The surface that the binder covered on its target, a bacterial DUF3124 domain-containing protein, was made of strands and neighboring loops. It offered nonpolar side chains, a run of polar amides and charges of both signs. The binder was an 80-residue miniprotein that met this surface with two helices. All structures and binding effects described here were computed, and none was measured in a laboratory.

Target sequence: MNTGQIRTIPWALFFFIGFLYLASCQKILGTFTPVYYNIANNTNNQLSVFYAYNPHDGGQPYDSILTIEAGQKRTLVVQLFSYHYAENPESEDTLRLITQLLVFDSDSVVSQKNFRLTKYWKFSEYATKSELGLNIKSHDF

Starting binder: SHEEKREQNKKELKKTKILLKALEVMIKADEKMHKEALKNPNSEEAKKDIPMLDYLLQEQYINRDEYKAKIAELEAALAQ

In silico complex, binder last:
Amino acid sequence: MNTGQIRTIPWALFFFIGFLYLASCQKILGTFTPVYYNIANNTNNQLSVFYAYNPHDGGQPYDSILTIEAGQKRTLVVQLFSYHYAENPESEDTLRLITQLLVFDSDSVVSQKNFRLTKYWKFSEYATKSELGLNIKSHDF
Amino acid sequence: SHEEKREQNKKELKKTKILLKALEVMIKADEKMHKEALKNPNSEEAKKDIPMLDYLLQEQYINRDEYKAKIAELEAALAQ
């Protein structure tokens, strides 16, 4: 501690205890692992993906539309997790952060397959990132 | 401007109607899965699927009702 930082003992003690608590939380939060939610279009057609996203970090929820050309893979969202550098963050039966997911083919036909089910997503761990990959095939329409 | 807002509301109404129709298709597919699981509720697959589908369908019904309310709001705004 610097010799000049503690001027009022009651507040300084409160902030010091708060720093010790925050330092413990900071060890938990100090290393972030990006998790990429990727969708691969393994059909012969362009896909349109409507999604609603509720970020884990308290960011503003939003919805959007993502276009994926035939044979391409695109990232839906990237979520930072401080506790998941070695674990799949989607441990429930349905995705936590993607609250709506609707996939349309090039004729605006929606897939009846509920891609929010976690069983359709493959978790892969890499050195500096992780991936939750979804593979969409023509028979999903 | 009023004209710009009106055009934005028309676009949003069209989009929301498309999303509602798509959601209703998915709800019907999930309801069919739920009904099939209930035919053999003691199987290991059904024991997992039933509570999952109960939760998922309840969330989807909320989303459906929210889309319906948004459509009604936009239609009222465009009637003015």

The binder's first helix lay across the target's Phe50, Leu102, Phe104, Val110, Gln112 and Asn114, while its second reached Asp93, Gln100, Arg116 and Leu117. Each mutant carried substitutions in the binder and was compared with the reference, the best design up to that point.

Ala22Ile was predicted to bind far worse. In the first helix, Ala22 had rested against the target's Phe104 and Val110, and with isoleucine there the complex could not be modelled reliably. A nonpolar patch often welcomes a larger hydrocarbon, but this one probably left too little room for a branched side chain.

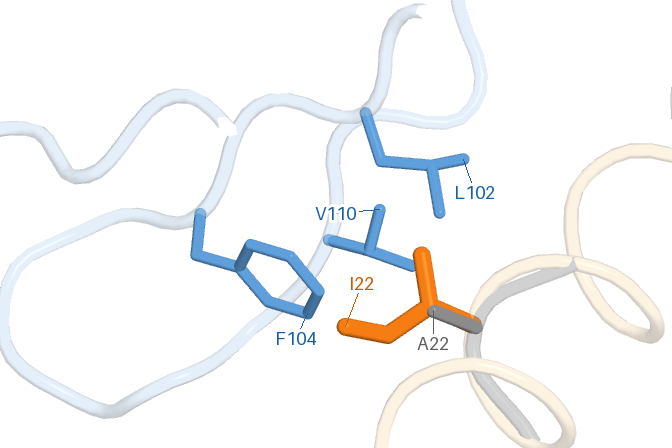
Ala22Ile, overlaid on the earlier pose near Leu102, Phe104 and Val110, with the old side chain gray, the new one orange and target residues blue. Only one of the repeated predictions is pictured each time, with dashes for its possible hydrogen bonds; the description keeps to bonds found in a majority of the models.

With Met26Leu, also in the first helix, predicted binding was stronger. Methionine had contacted the target's Leu102 and Asn114; leucine lay against Gln112 and Asn114, and the binder's Gln60 gained a hydrogen bond to Asn114. The shorter, less flexible side chain may have let the helices settle more closely around that asparagine. This mutant became the reference.

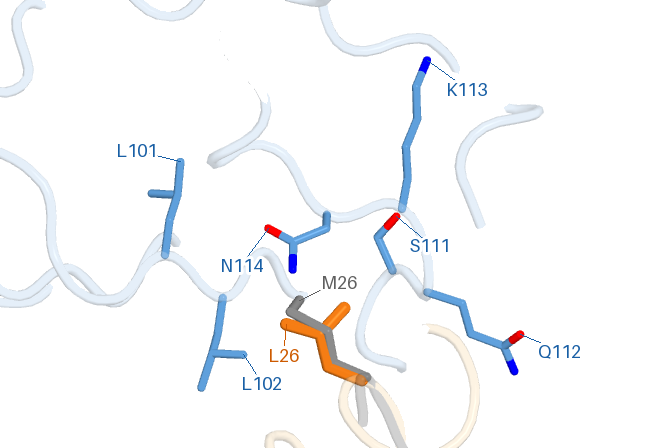
Met26Leu beside the target's Leu102, Gln112 and Asn114.

Lys15Ala with Asp30Ser was computed to be highly unfavorable, and no dependable binding arrangement emerged. Lys15 had only grazed the target's Asp63 in the reference, whereas Asp30 had formed a hydrogen bond to Asn114. Serine may have been too short to keep that bond, although the paired substitutions could not be judged separately.

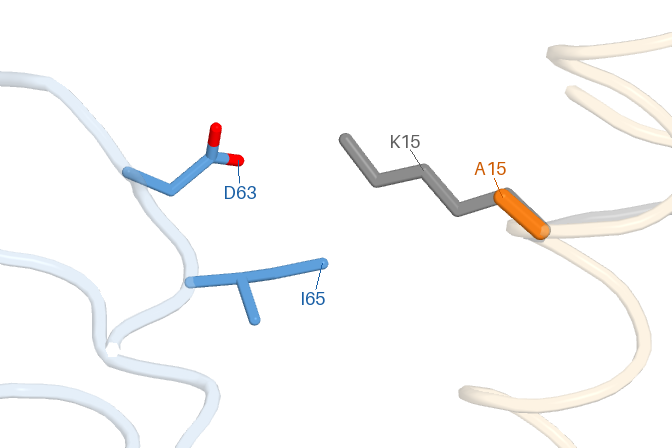
Lys15Ala, overlaid on the earlier pose near the target's Asp63 and Ile65.

In the second helix, Leu56Tyr with Gln60Asp was expected to reduce affinity sharply. Leu56 had lightly touched the target's Thr94, Asn114, Arg116 and Leu117, and Gln60 had hydrogen-bonded to Asn114. The mutant could not be placed with confidence. Crowding by the aromatic ring, the shorter reach of aspartate, or both could have been responsible.

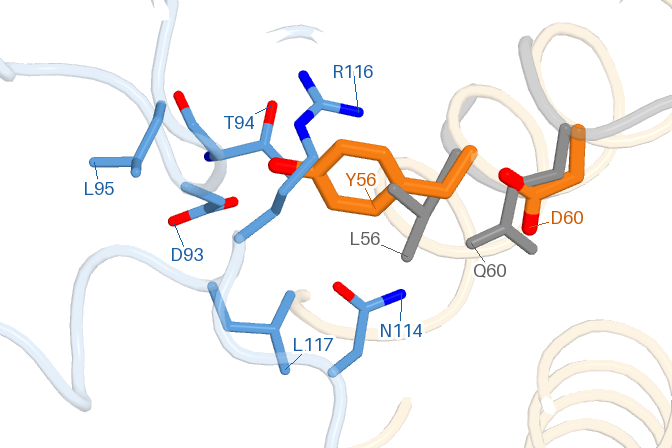
Leu56Tyr and Gln60Asp, overlaid on the earlier pose near the target's Thr94, Asn114, Arg116 and Leu117.

Met52Ala with Asn63Tyr, again in the second helix, was predicted to bind better. Alanine kept methionine's contact with the target's Asp93 but gave up Leu117, which the binder's Met33 now met. Tyrosine retained asparagine's contact with Gln100 and extended to Thr99, forming a hydrogen bond there. The binder's Leu26 also reached Leu102, and Asp30 fitted more closely against Asn114. Less bulk at one site and more reach at the other may have seated the binder better. Both substitutions joined Leu26 in the new reference.

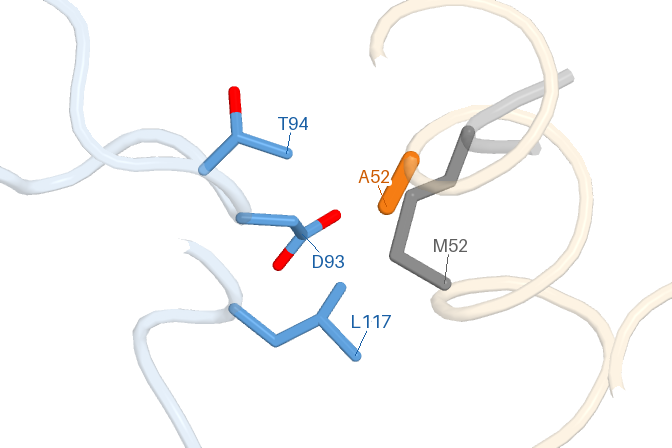
Met52Ala beside the target's Asp93, Thr94 and Leu117.

Glu59Asp with Gln60Met left predicted binding about the same. The shorter acid preserved the salt bridge to the target's Arg116, while methionine replaced the hydrogen bond to Asn114 with a glancing contact. The binder's Leu26 and Met33 lost Leu102 and Leu117, respectively, and Tyr63 lost its bond to Thr99. The bond from Gln60 therefore appeared dispensable. The reference was retained.

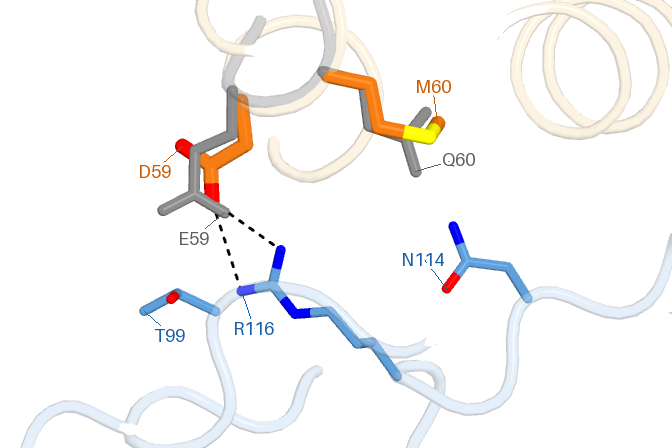
Glu59Asp and Gln60Met near the target's Thr99, Asn114 and Arg116.

Asp30Leu made predicted binding much weaker, leaving no credible model of the complex. Aspartate had both nestled against the target's Asn114 and hydrogen-bonded to it. Leucine has a similar shape but cannot accept a hydrogen bond, so this single substitution suggested that the site depended on polar chemistry.

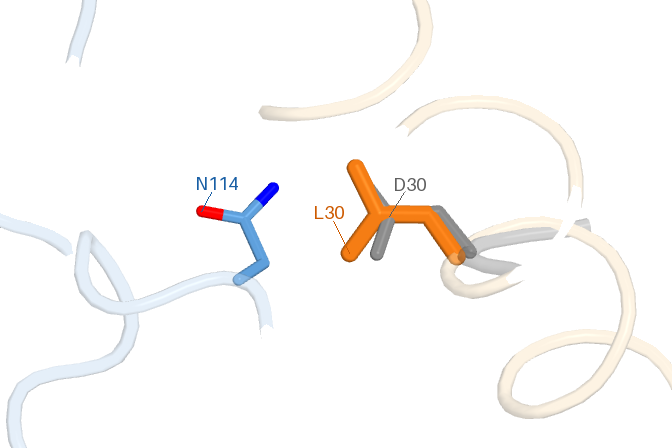
Asp30Leu, overlaid on the earlier pose beside the target's Asn114.

Lys14Gln with Ala22Ile was computed to be unfavorable. Neither residue at position 14 made a lasting contact with the target. Ile22 added Leu102 to alanine's partners, Phe104 and Val110, and Tyr63 gained a bond to the Thr99 backbone. Along the binder's first helix, however, Ile18 lost Phe104, Val25 lost Gln112 and Leu26 lost Leu102. Isoleucine seemed to prop the helix away from the surface.

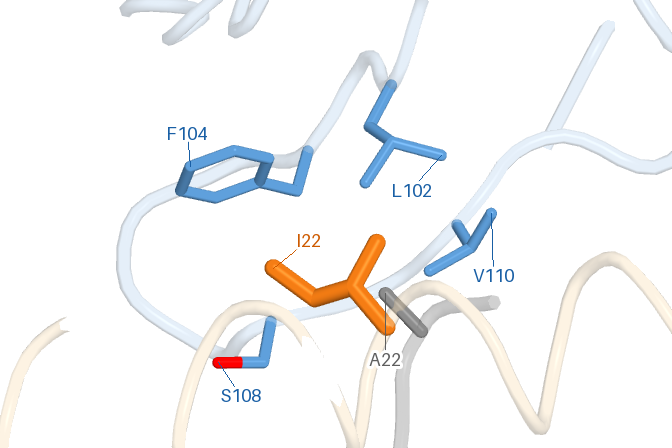
Ala22Ile among the target's Leu102, Phe104 and Val110.

For Leu23His with Leu26Ile, expected affinity was essentially unchanged. Leu23 had only brushed the target's Leu102, whereas histidine lay against Leu102 and Gln100 and hydrogen-bonded to the latter. Ile26 kept Gln112 and Asn114 but lost Leu102, which the binder's Ala22 picked up, and the bond from Tyr63 shifted to the Thr99 backbone. Gains and losses may have balanced, and neither substitution was kept.

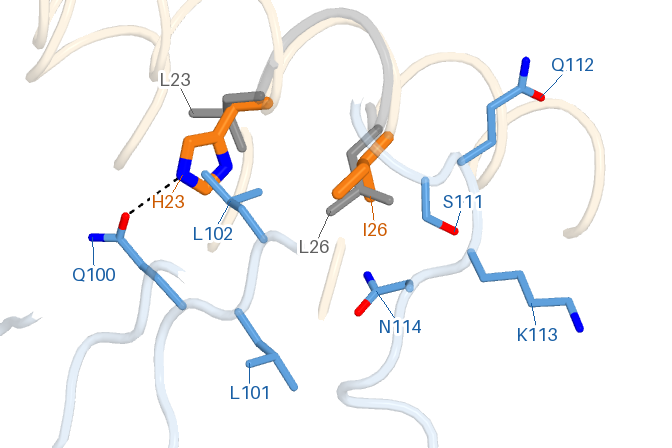
Leu26Ile and Leu23His near the target's Gln100, Leu102, Gln112 and Asn114.

Tyr63Ile made little difference to predicted binding and was not adopted. Isoleucine stayed against the target's Gln100 but lost all of tyrosine's contact with Thr99, including the hydrogen bond. That bond evidently added little, hinting that the earlier gain came from Ala52 or simply from a more hydrophobic residue at position 63.

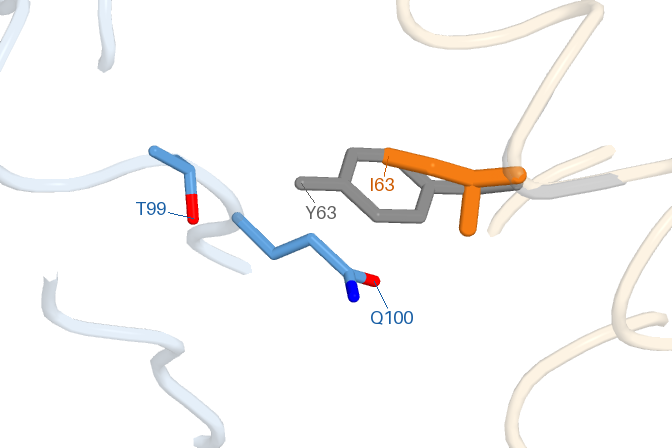
Tyr63Ile beside the target's Thr99 and Gln100.

Leu23Ile with Leu56Ala was computed to be neutral. Ile23 only skimmed the target's Gln100 and Leu102, and Ala56 gave up leucine's close fit against Thr94, Arg116 and Leu117. Other binder residues appeared to compensate: Leu53 met Leu117, the Ala52 backbone hydrogen-bonded to Thr94, and Tyr67 leaned on Gln100. The reference stood.

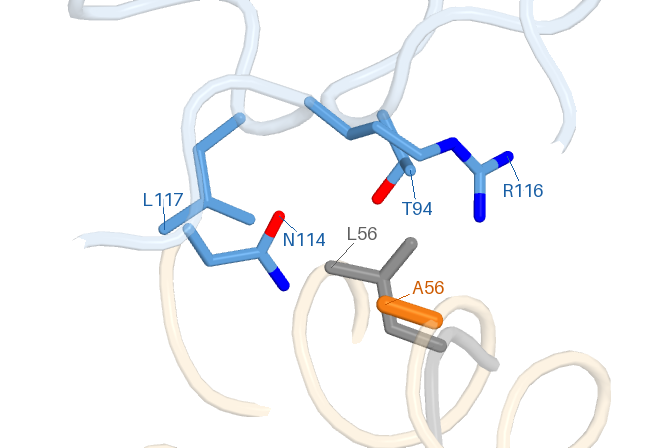
Leu56Ala near the target's Thr94, Asn114, Arg116 and Leu117.

Ala22Ile with Lys48Glu was predicted to bind much worse. Ile22 again added the target's Leu102 while its neighbors lost their hold, Ile18 on Phe104 and both Val25 and Leu26 on Gln112. Position 48, in the second helix, remained marginal, grazing Asp93 and now Lys119. The recurring pattern pointed to isoleucine as the likelier cause.

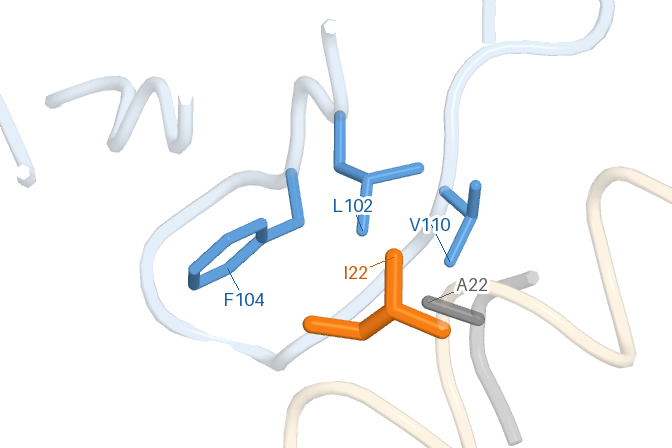
Ala22Ile against the target's Leu102, Phe104 and Val110.

Ala52Asp was expected to reduce affinity greatly. Aspartate touched more of the target than alanine had, adding Thr94 and Leu117, but it placed a negative charge close to Asp93. The binder's Tyr67 gained contact with Gln100, while Leu26 lost Leu102 and Met33 lost Leu117. Repulsion between the carboxylates probably outweighed the added contact.

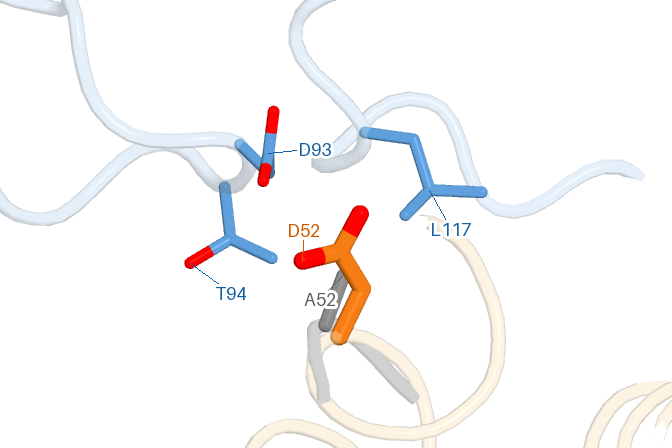
Ala52Asp beside the target's Asp93, Thr94 and Leu117.

With Ala22Ser and Leu23Phe, predicted binding held roughly steady, and the reference remained. Serine kept the target's Phe104 and Val110 and added Leu102, while phenylalanine lay against Gln100 and Leu102 more fully than leucine had. The binder's Leu26 lost Leu102, and Tyr63 lost its bond to Thr99. The tolerance of serine in this pair suggested that size mattered more than hydrophobicity at position 22.

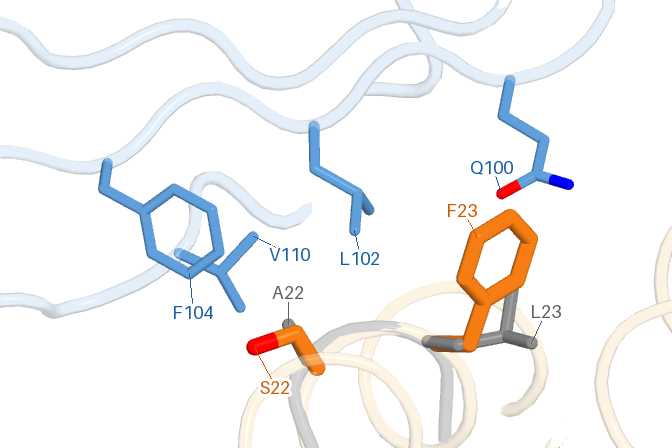
Ala22Ser and Leu23Phe near the target's Gln100, Leu102, Phe104 and Val110.

Leu26Met with Lys48Glu neither enhanced nor reduced expected affinity appreciably, and was not carried forward. Methionine kept the target's Leu102, Gln112 and Asn114 and added Lys113, while Glu48 made only faint contact with Asp93 and Lys119. The binder's Ala52 gained a backbone hydrogen bond to Asp93 as Tyr63 lost its bond to Thr99. Leucine's earlier advantage may have depended on its surroundings or been offset by Glu48; the contacts did not settle this.

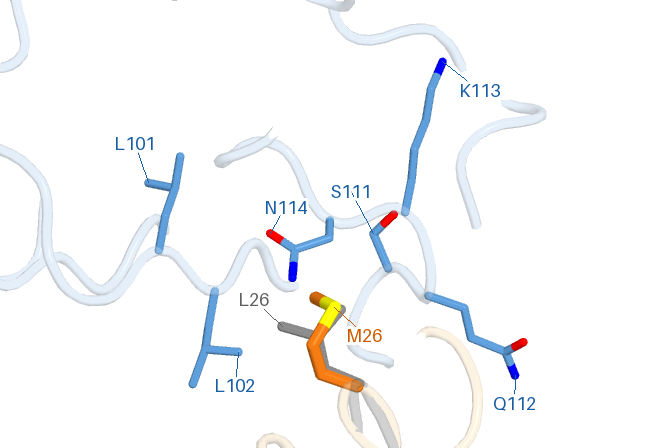
Leu26Met beside the target's Leu102, Gln112, Lys113 and Asn114.

Ile18Leu with Ala29Arg gave weaker predicted binding. Both first-helix positions kept their target partners, Phe104 and Gln112 respectively, but Leu26 lost Leu102 and Met33 lost Leu117. The long arginine or the reshaped residue 18 may have shifted the helix, although similar losses had occurred in a neutral mutant and did not fully explain the result.

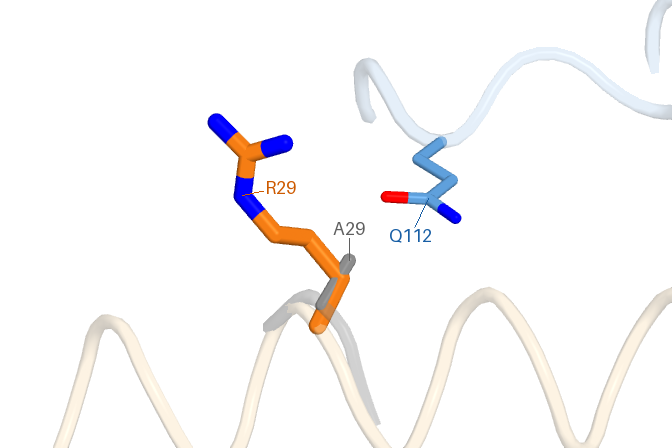
Ala29Arg beside the target's Gln112.

The best design overall carried Met26Leu, Met52Ala and Asn63Tyr. It was predicted to bind far better than the starting binder, with a confidently modelled interface.

Final binder: SHEEKREQNKKELKKTKILLKALEVLIKADEKMHKEALKNPNSEEAKKDIPALDYLLQEQYIYRDEYKAKIAELEAALAQ

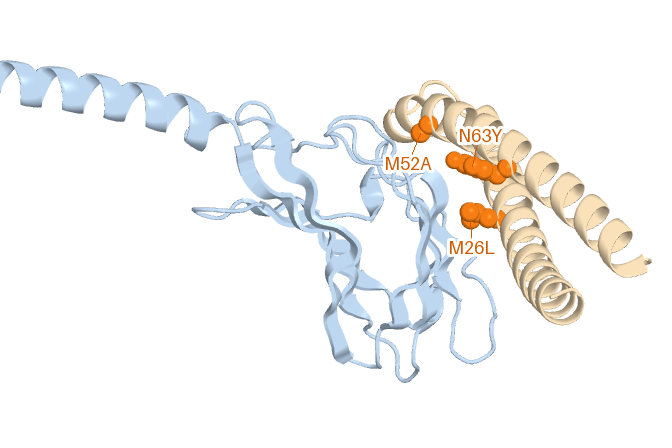
The final complex, with the target pale blue, the binder pale orange and the side chains that differ from the start as orange spheres.

Against this target, the predictions favored a close-lying first helix, with nonpolar binder residues at 18, 19, 25, 26 and 33 covering the target's Phe104, Phe50, Val110, Leu102 and Leu117, respectively. The clearest preferences were for a small side chain at binder position 22 and a hydrogen-bonding aspartate at 30, facing the target's Asn114.

On the second helix, the favored design had a small, uncharged residue at 52 beside the target's Asp93, tyrosine or isoleucine at 63 against Gln100, and an acid at 59 paired with Arg116. The binder's Glu45 and Asp49 formed salt bridges with the target's Lys119, and Tyr55 and Leu56 covered Thr94, though only Leu56 among these was varied. Binder position 23 accepted diverse side chains. The predictions argued against isoleucine at 22, leucine at 30 and a negative charge at 52, and, less specifically, against the pairs Lys15Ala with Asp30Ser, Leu56Tyr with Gln60Asp, and Ile18Leu with Ala29Arg.